# Reshaping a minibinder against Neisseria KorC

The surface of Neisseria KorC covered by this binder was made of helices and their adjoining loops, with charged, polar and hydrophobic side chains lying close together. The binder was an 81-residue miniprotein of three helices.

Target sequence: MTDLISTTVLLTPYQAFQAKKWHLQNIEEHNLIQKKDLNIRPECFHRFPQWAVPTADEVKELWLATGMTQKQVSRYLGLKDTNGRAFRRFISGESSITYAYWVLLSLYVGIEKFW

Starting binder sequence: SDDDRRDFDEIIAHLRRMREKYFRRLDENPDNAEAKELAQDVVSKIQNLMKDIDPAEYPEALAAAQSVESRSIQVLREANQ

A model of the two together, with the target as the first chain:
């Protein structure tokens, strides 16, 4: 008749195991939800050649999401200028970020599905 | 440098905003595993940032980062109980 069961948070060991297993299987979706919290157009997370070149503001948004200084980002990306100036050109809009660098930053933030 | 100070301030402000989003989700559902993982990511990122903050040169940025870290750890501890 009625299927509504008021359950507390008490899970059996099997139910707890199944919930964790299900969560691990949905890491891909979890990464997508994290991406949607960013002020970045979804088309910036498409594979090349459908990839939209991010604006400087979108590069800055992704950079801030990494939690790395621009010096740390330069080292992560393999840029010769370890003081961060080479990377600052992507944030200022002086240069457009390359697809490969954008993908590496996305991976660091946990956006993996689309690469 | 002034560039470094600006970077610290902007990164810390961003991490505080993300923390507040994840805390709201945890307040709505303390067993939200996704929100716990996202909040743990904030802790990891702020801890990594603090390695680069010279306390003699940027004491205000360090204090702000420590505040974000401490509150985040407390909420995660309570959510895991």
């Amino acid at each position: 008749m009625t299927d509504l069961i008021s359950t507390t948070v008490l899970l059996t060991p099997y139910q707890a195991f199944q919930a964790k297993k299900w969560h691990l299987q949905n890491i891909e979706e979890h990464n997508l939800i994290q991406k949607k919290d960013l002020n970045i157009r979804p088309e910036c997370f498409h594979r090349f050649p459908q990839w939209a070149v991010p604006t400087a503001d979108e590069v800055k948004e992704l950079w801030l999401a990494t939690g790395m200084t621009q010096k740390q980002v330069s080292r992560y990306l393999g840029l010769k200028d370890t003081n961060g100036r080479a990377f600052r050109r992507f944030i200022s809009g002086e240069s457009s970020i390359t697809y490969a660098y954008w993908v590496l930053l996305s991976l660091y933030v946990g956006i993996e599905k689309f690469w | 440098s002034d560039d470094d100070r600006r970077d610290f301030d902007e990164i810390i402000a961003h991490l505080r905003r993300m923390r507040e989003k994840y805390f709201r989700r945890l307040d709505e559902n303390p067993d939200n595993a996704e929100a716990k993982e996202l909040a743990q990511d904030v802790v990891s990122k702020i801890q990594n940032l603090m390695k680069d903050i010279d306390p003699a040169e940027y004491p205000e940025a360090l204090a702000a980062a420590q505040s974000v870290e401490s509150r985040s750890i407390q909420v995660l501890r309570e959510a895991n109980q």

Every structure and binding outcome here was predicted in silico from a model of the interface, and none was measured.

At the start, binder helix 1 ran along the target segment from K60 to K71 and also reached target R88 and D37. Helix 2 added contacts with target I33, A65, T66 and Q72. Each step placed one or two mutations in the template, meaning the best design so far, and compared the variant with it. Mutations always refer to the binder, and KorC residues are marked as the target's.

## 1. I11W

Binder I11, in helix 1, rested against target W63 and G67. For I11W, the predicted outcome was a large loss of affinity.

The variant could not be placed reliably on the target, so its contacts were unknown. Packing against a glycine brings a side chain close to the backbone, which probably left too little room for an indole ring. The starting design remained the template.

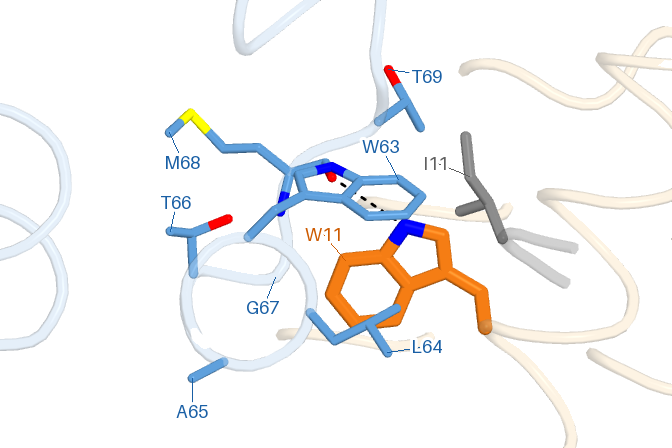
Binder mutation I11W near target W63 and G67, with the old side chain in gray, the new one in orange and target residues in blue. Only one of the repeated predictions is pictured each time, with dashes for its possible hydrogen bonds; the description keeps to bonds found in a majority of the models.

## 2. D4P and K45E

Binder D4, in helix 1, formed a salt bridge with target K71, while binder K45, in helix 2, hydrogen-bonded to the backbone of target A65 and touched target T66. Together, D4P and K45E were predicted to be strongly unfavorable for binding.

No dependable bound arrangement emerged. Proline cannot form a salt bridge, and glutamate cannot replace lysine as a hydrogen-bond donor to a backbone carbonyl. Either change could have been responsible, and neither was kept.

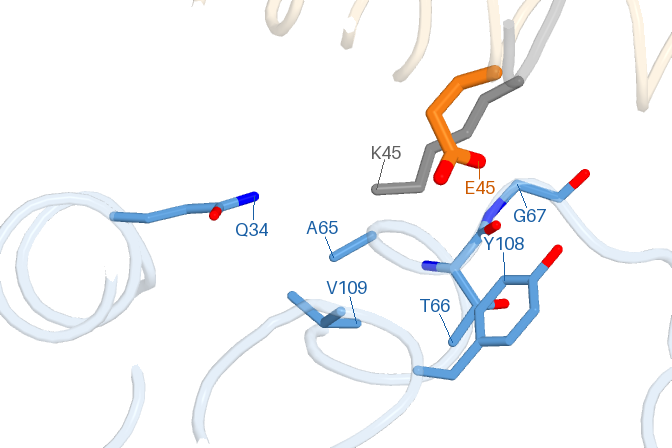
K45E near target A65 and T66, with the variant laid onto the template's pose.

## 3. H14W

Binder H14, in helix 1, lay against target L64 and A65. Engineered into the template, H14W greatly tightened predicted binding.

The tryptophan kept both contacts, reached target L38 and E61, and hydrogen-bonded to that glutamate. The binder shifted, and its D3 and D7 lost their contacts with target R88. The larger ring probably outweighed those losses by covering more hydrophobic surface while offering an NH to a polar partner. H14W was carried forward.

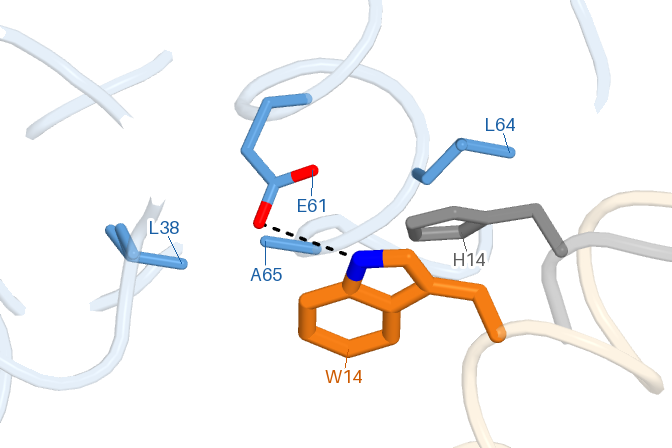
H14W among target L38, E61, L64 and A65.

## 4. Q40E

Binder Q40, in helix 2, had no consistent contact with the target. Once Q40E was introduced, the design was predicted to be neither a tighter nor a weaker binder.

The glutamate found no regular partner either, so its added charge probably had little to act on. The template kept Q40.

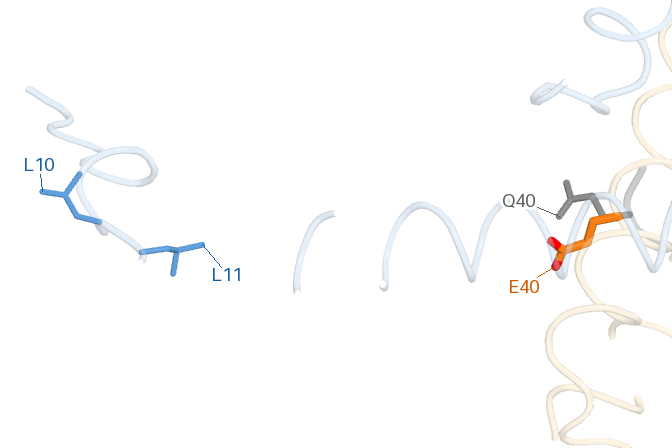
Q40E with target L10 and L11.

## 5. K21H

Binder K21, in helix 1, leaned on target D37 and formed a salt bridge with it. After K21H, the modelled binder held the target far more loosely than the template did.

The histidine made no lasting target contact. The binder moved, its M18 lost touch with target D37, and its R6 came near the like charge of target R88. Histidine, shorter than lysine and mostly uncharged at neutral pH, was probably unable to maintain the ion pair. K21 stayed.

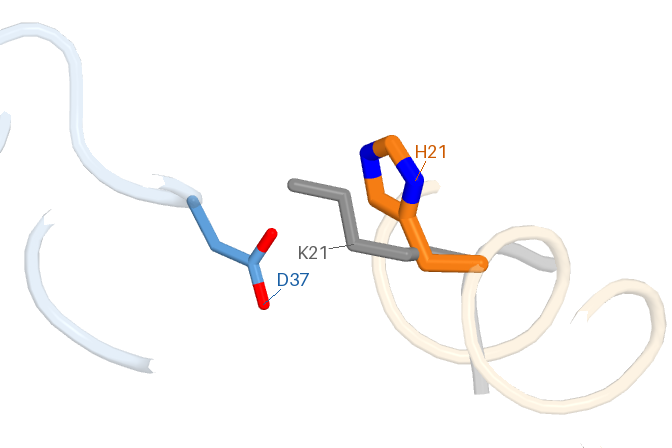
K21H and target D37.

## 6. W14A

Binder W14 covered target L38, E61, L64 and A65, with a hydrogen bond to the glutamate. The predicted result of W14A was a steep drop in affinity.

Alanine touched only target L64. As the pose shifted, binder I11 also met that leucine, while binder M18 left target D37. Cutting a side chain back to a methyl group reveals what the rest contributed, and here the ring appeared to be an anchor. The template retained W14.

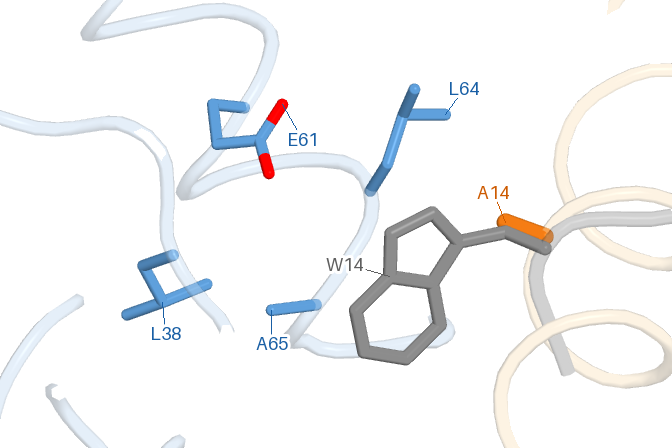
W14A with target L38, E61, L64 and A65.

## 7. E34Y and E37L

Neither E34 nor E37, both in binder helix 2, engaged the target consistently in this template. The combination of E34Y and E37L was unfavorable for predicted binding.

Even so, the tyrosine met target W22, H23, H30 and I33 and hydrogen-bonded to target H30, and the leucine touched target A19. The binder repositioned, bringing its A33 against target Q18 and A19 and its D7 into a salt bridge with target R88. Meanwhile, packing was lost between binder D4 and target K71 and between binder D7 and target T69.

Accommodating the new side chains may have disturbed the seating of helix 1, although the contacts did not settle the cause or single out either mutation. Both were dropped.

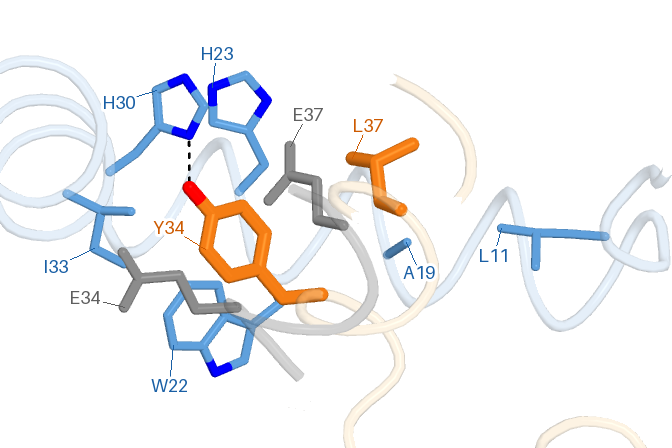
E34Y and E37L near target A19, W22, H23, H30 and I33.

## 8. D7A and D52E

Binder D7, in helix 1, nestled among target W63, T69 and Q70, hydrogen-bonding to both the backbone and side chain of that glutamine. Binder D52, in helix 2, hydrogen-bonded to target Q72. Built into the template, D7A and D52E sharply loosened predicted binding.

The model gave no trustworthy placement for the variant. Losing the hydrogen bonds of binder D7 was a plausible cause, but the longer acid at position 52 might also have fitted poorly. Both aspartates were retained.

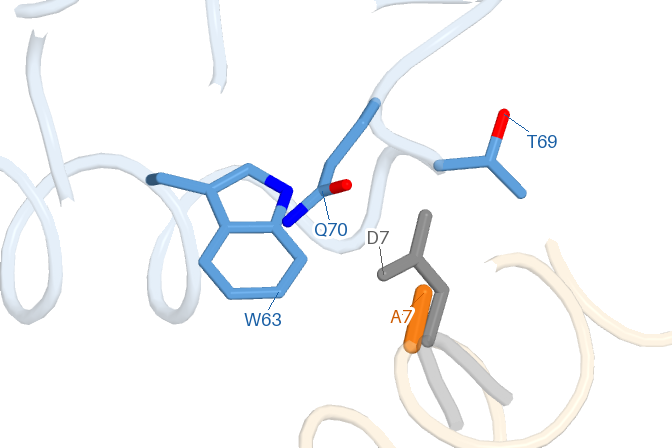
D7A with target W63, T69 and Q70.

## 9. E34N

Binder E34 still lacked a regular partner on the target. With E34N in place, the design became a tighter binder in the prediction.

The asparagine settled against target H30 and I33, and binder E37 also gained contact with target H30. A short, neutral amide may have fitted this patch without the repositioning seen with the tyrosine and leucine pair. Removing a negative charge in the vicinity of target E29 could also have helped. E34N joined H14W in the template.

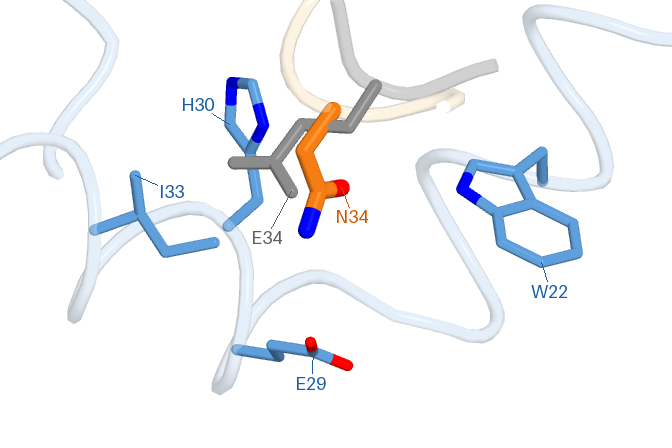
E34N near target W22, E29, H30 and I33.

## 10. D4Y

Binder D4, near the start of helix 1, touched target K71 and paired with its charge. After D4Y, the binder was predicted to grip the target much more loosely than the template did.

No convincing complex was obtained. Both variants that replaced this aspartate fared badly, and this one had no second mutation to share the blame. That suggested a need for the salt bridge, though tyrosine's bulk may also have interfered. D4 stayed.

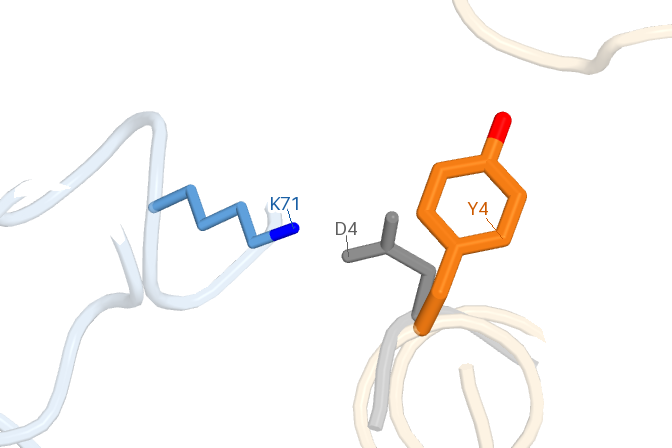
D4Y beside target K71, with the variant laid onto the template's pose.

## 11. L15H and K45R

Binder L15, in helix 1, made no persistent target contact, while binder K45 hydrogen-bonded to the backbone of target A65 and lay against target T66. Together, L15H and K45R were predicted to be favorable for binding.

The histidine touched target A65. The arginine hydrogen-bonded to the backbone of target T66, Y108 and V109 and rested against that valine. Its broad guanidinium group can donate to several carbonyls at once, which offered a likely explanation, but neither mutation was tested alone and the credit belonged to the pair. Both entered the template.

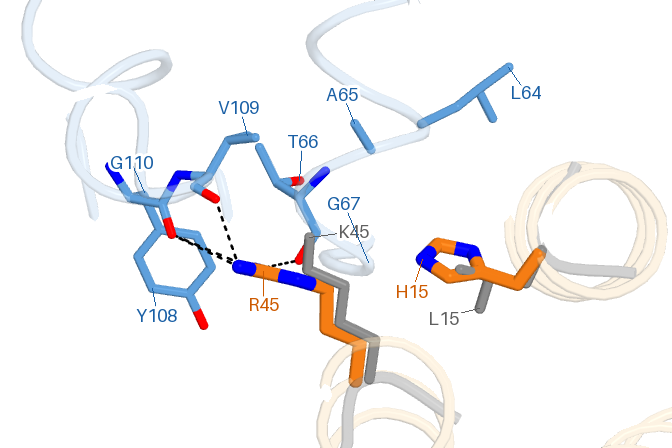
K45R and L15H with target A65, T66, Y108 and V109.

## 12. Y22F

Binder Y22, in helix 1, only grazed target D37. Introduced into the template, Y22F left predicted binding about the same.

Phenylalanine made no sustained target contact, suggesting that the tyrosine hydroxyl had contributed little. The template kept Y22.

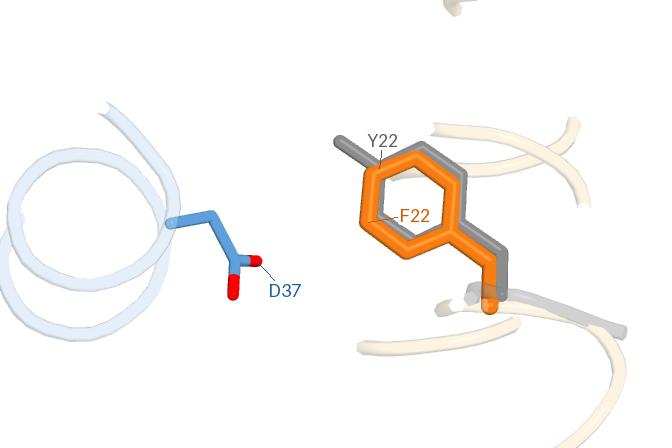
Y22F and target D37.

## 13. W14I

Binder W14 still spanned target L38, E61, L64 and A65. Once W14I was made, the design became a far weaker predicted binder.

Isoleucine retained contact with target E61, L64 and A65, but missed target L38 and could not supply the hydrogen bond. Nearby, binder E10 and I11 gained contact with target L64, and binder H15 bonded to the backbone of target A65. However, binder D3 and D4 lost their salt bridges, and binder D7 left target T69.

With histidine, alanine and isoleucine all inferior here, the site appeared to reward tryptophan's combination of reach, flat surface and hydrogen bonding. W14 remained.

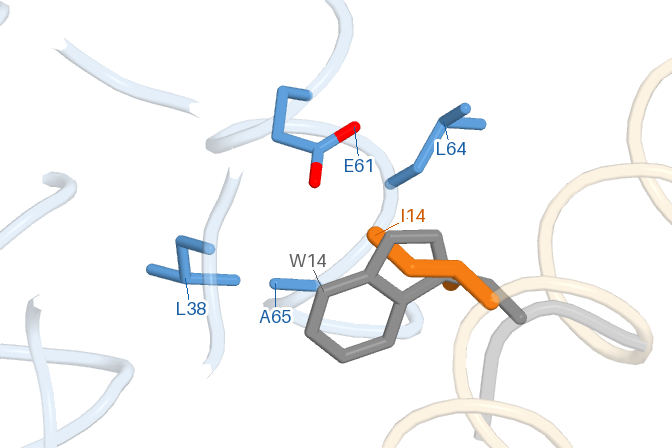
W14I among target L38, E61, L64 and A65.

## 14. K21F

Binder K21 provided both packing and a salt bridge at target D37. After K21F, the binder's computed hold on the target was far looser than the template's.

Phenylalanine still touched the aspartate but could not pair with its charge, and binder E37 lost its packing against target H23 and H30. Together with K21H, this suggested that the position needed a positive charge and that contact alone was insufficient. The lysine was kept.

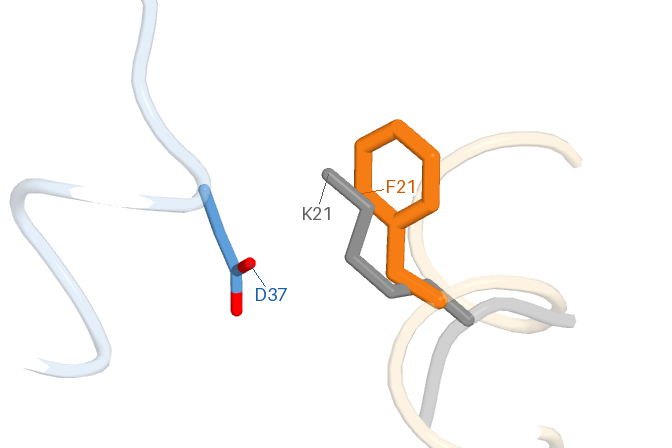
K21F beside target D37.

## 15. S67E

Binder S67, in helix 3, had no stable contact with KorC. For S67E, the predicted outcome was essentially no change in affinity.

The glutamate likewise stayed unengaged. The pose shifted, separating binder A33 from target W22 and binder E37 from target H23, so those contacts may have been dispensable. The template was unchanged.

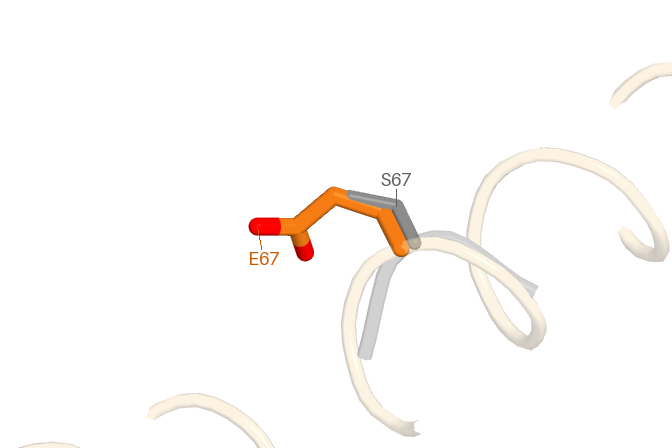
S67E, with no target residue close enough to be drawn.

## 16. R77E

Binder R77, in helix 3, lightly brushed target V9. R77E was predicted to be neutral for binding.

The glutamate made only marginal contact with target L10, while binder K21 gained a hydrogen bond to the backbone of target D37. Tolerance of a full charge reversal suggested that position 77 contributed little to the interface. The template kept R77.

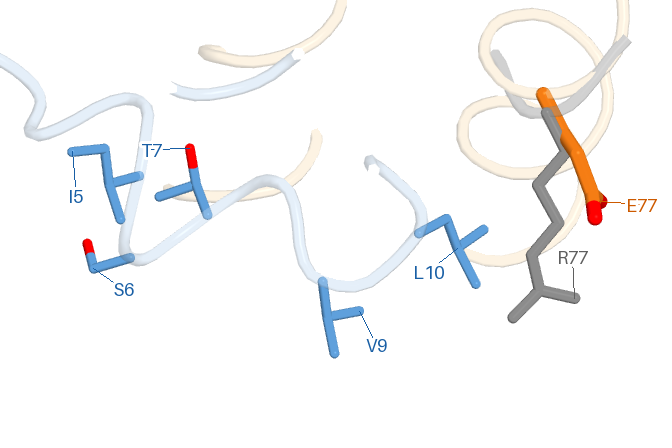
R77E near target V9 and L10.

## 17. Q47E

Binder Q47, in helix 2, made a glancing contact with target T7. Engineered into the template, Q47E preserved predicted binding.

The similarly shaped glutamate skimmed the same threonine, probably too lightly for its charge to matter. The mutation was not carried forward.

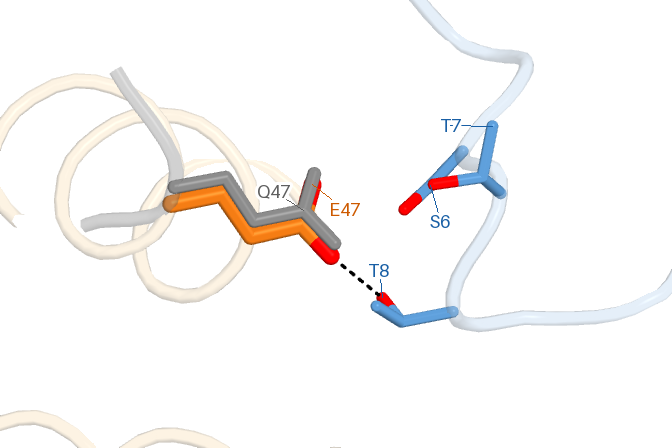
Q47E with target S6, T7 and T8.

## The final design

The best design was the template established in step 11, carrying H14W, L15H, E34N and K45R. Its predicted binding was far better than that of the start, and its interface was modelled with confidence.

Final binder sequence: SDDDRRDFDEIIAWHRRMREKYFRRLDENPDNANAKELAQDVVSRIQNLMKDIDPAEYPEALAAAQSVESRSIQVLREANQ

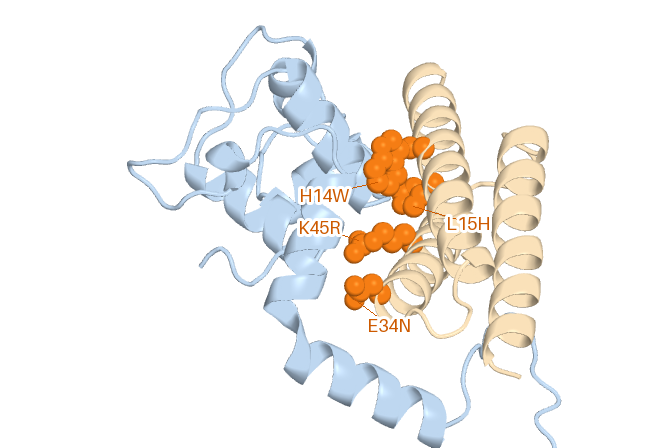
The whole final complex, with the target in pale blue, the binder in pale orange and the side chains that differ from the start as orange spheres.

## What KorC wanted from a binder

The predictions favored an interface anchored by binder helix 1. At its center, tryptophan at 14 covered target L38, E61, L64 and A65, and the smaller isoleucine at 11 fitted against target W63, G67 and M68. Complementary charges flanked them, with aspartate at 4 facing target K71 and lysine at 21 facing target D37. Binder D7 supplied hydrogen bonds to target Q70, although its importance was never isolated.

On binder helix 2, the predictions favored a small neutral amide at 34, near target I33. They also favored arginine at 45, donating hydrogen bonds to the target backbone, when paired with histidine at 15 in helix 1. The mutations tried at binder positions 22, 40, 47, 67 and 77 made little difference.

The predictions argued against a bulky ring at binder position 11, a smaller side chain at 14, and removal of the charge at 4 or 21. They also disfavored tyrosine and leucine together at 34 and 37, which gained local contacts yet weakened modelled binding overall.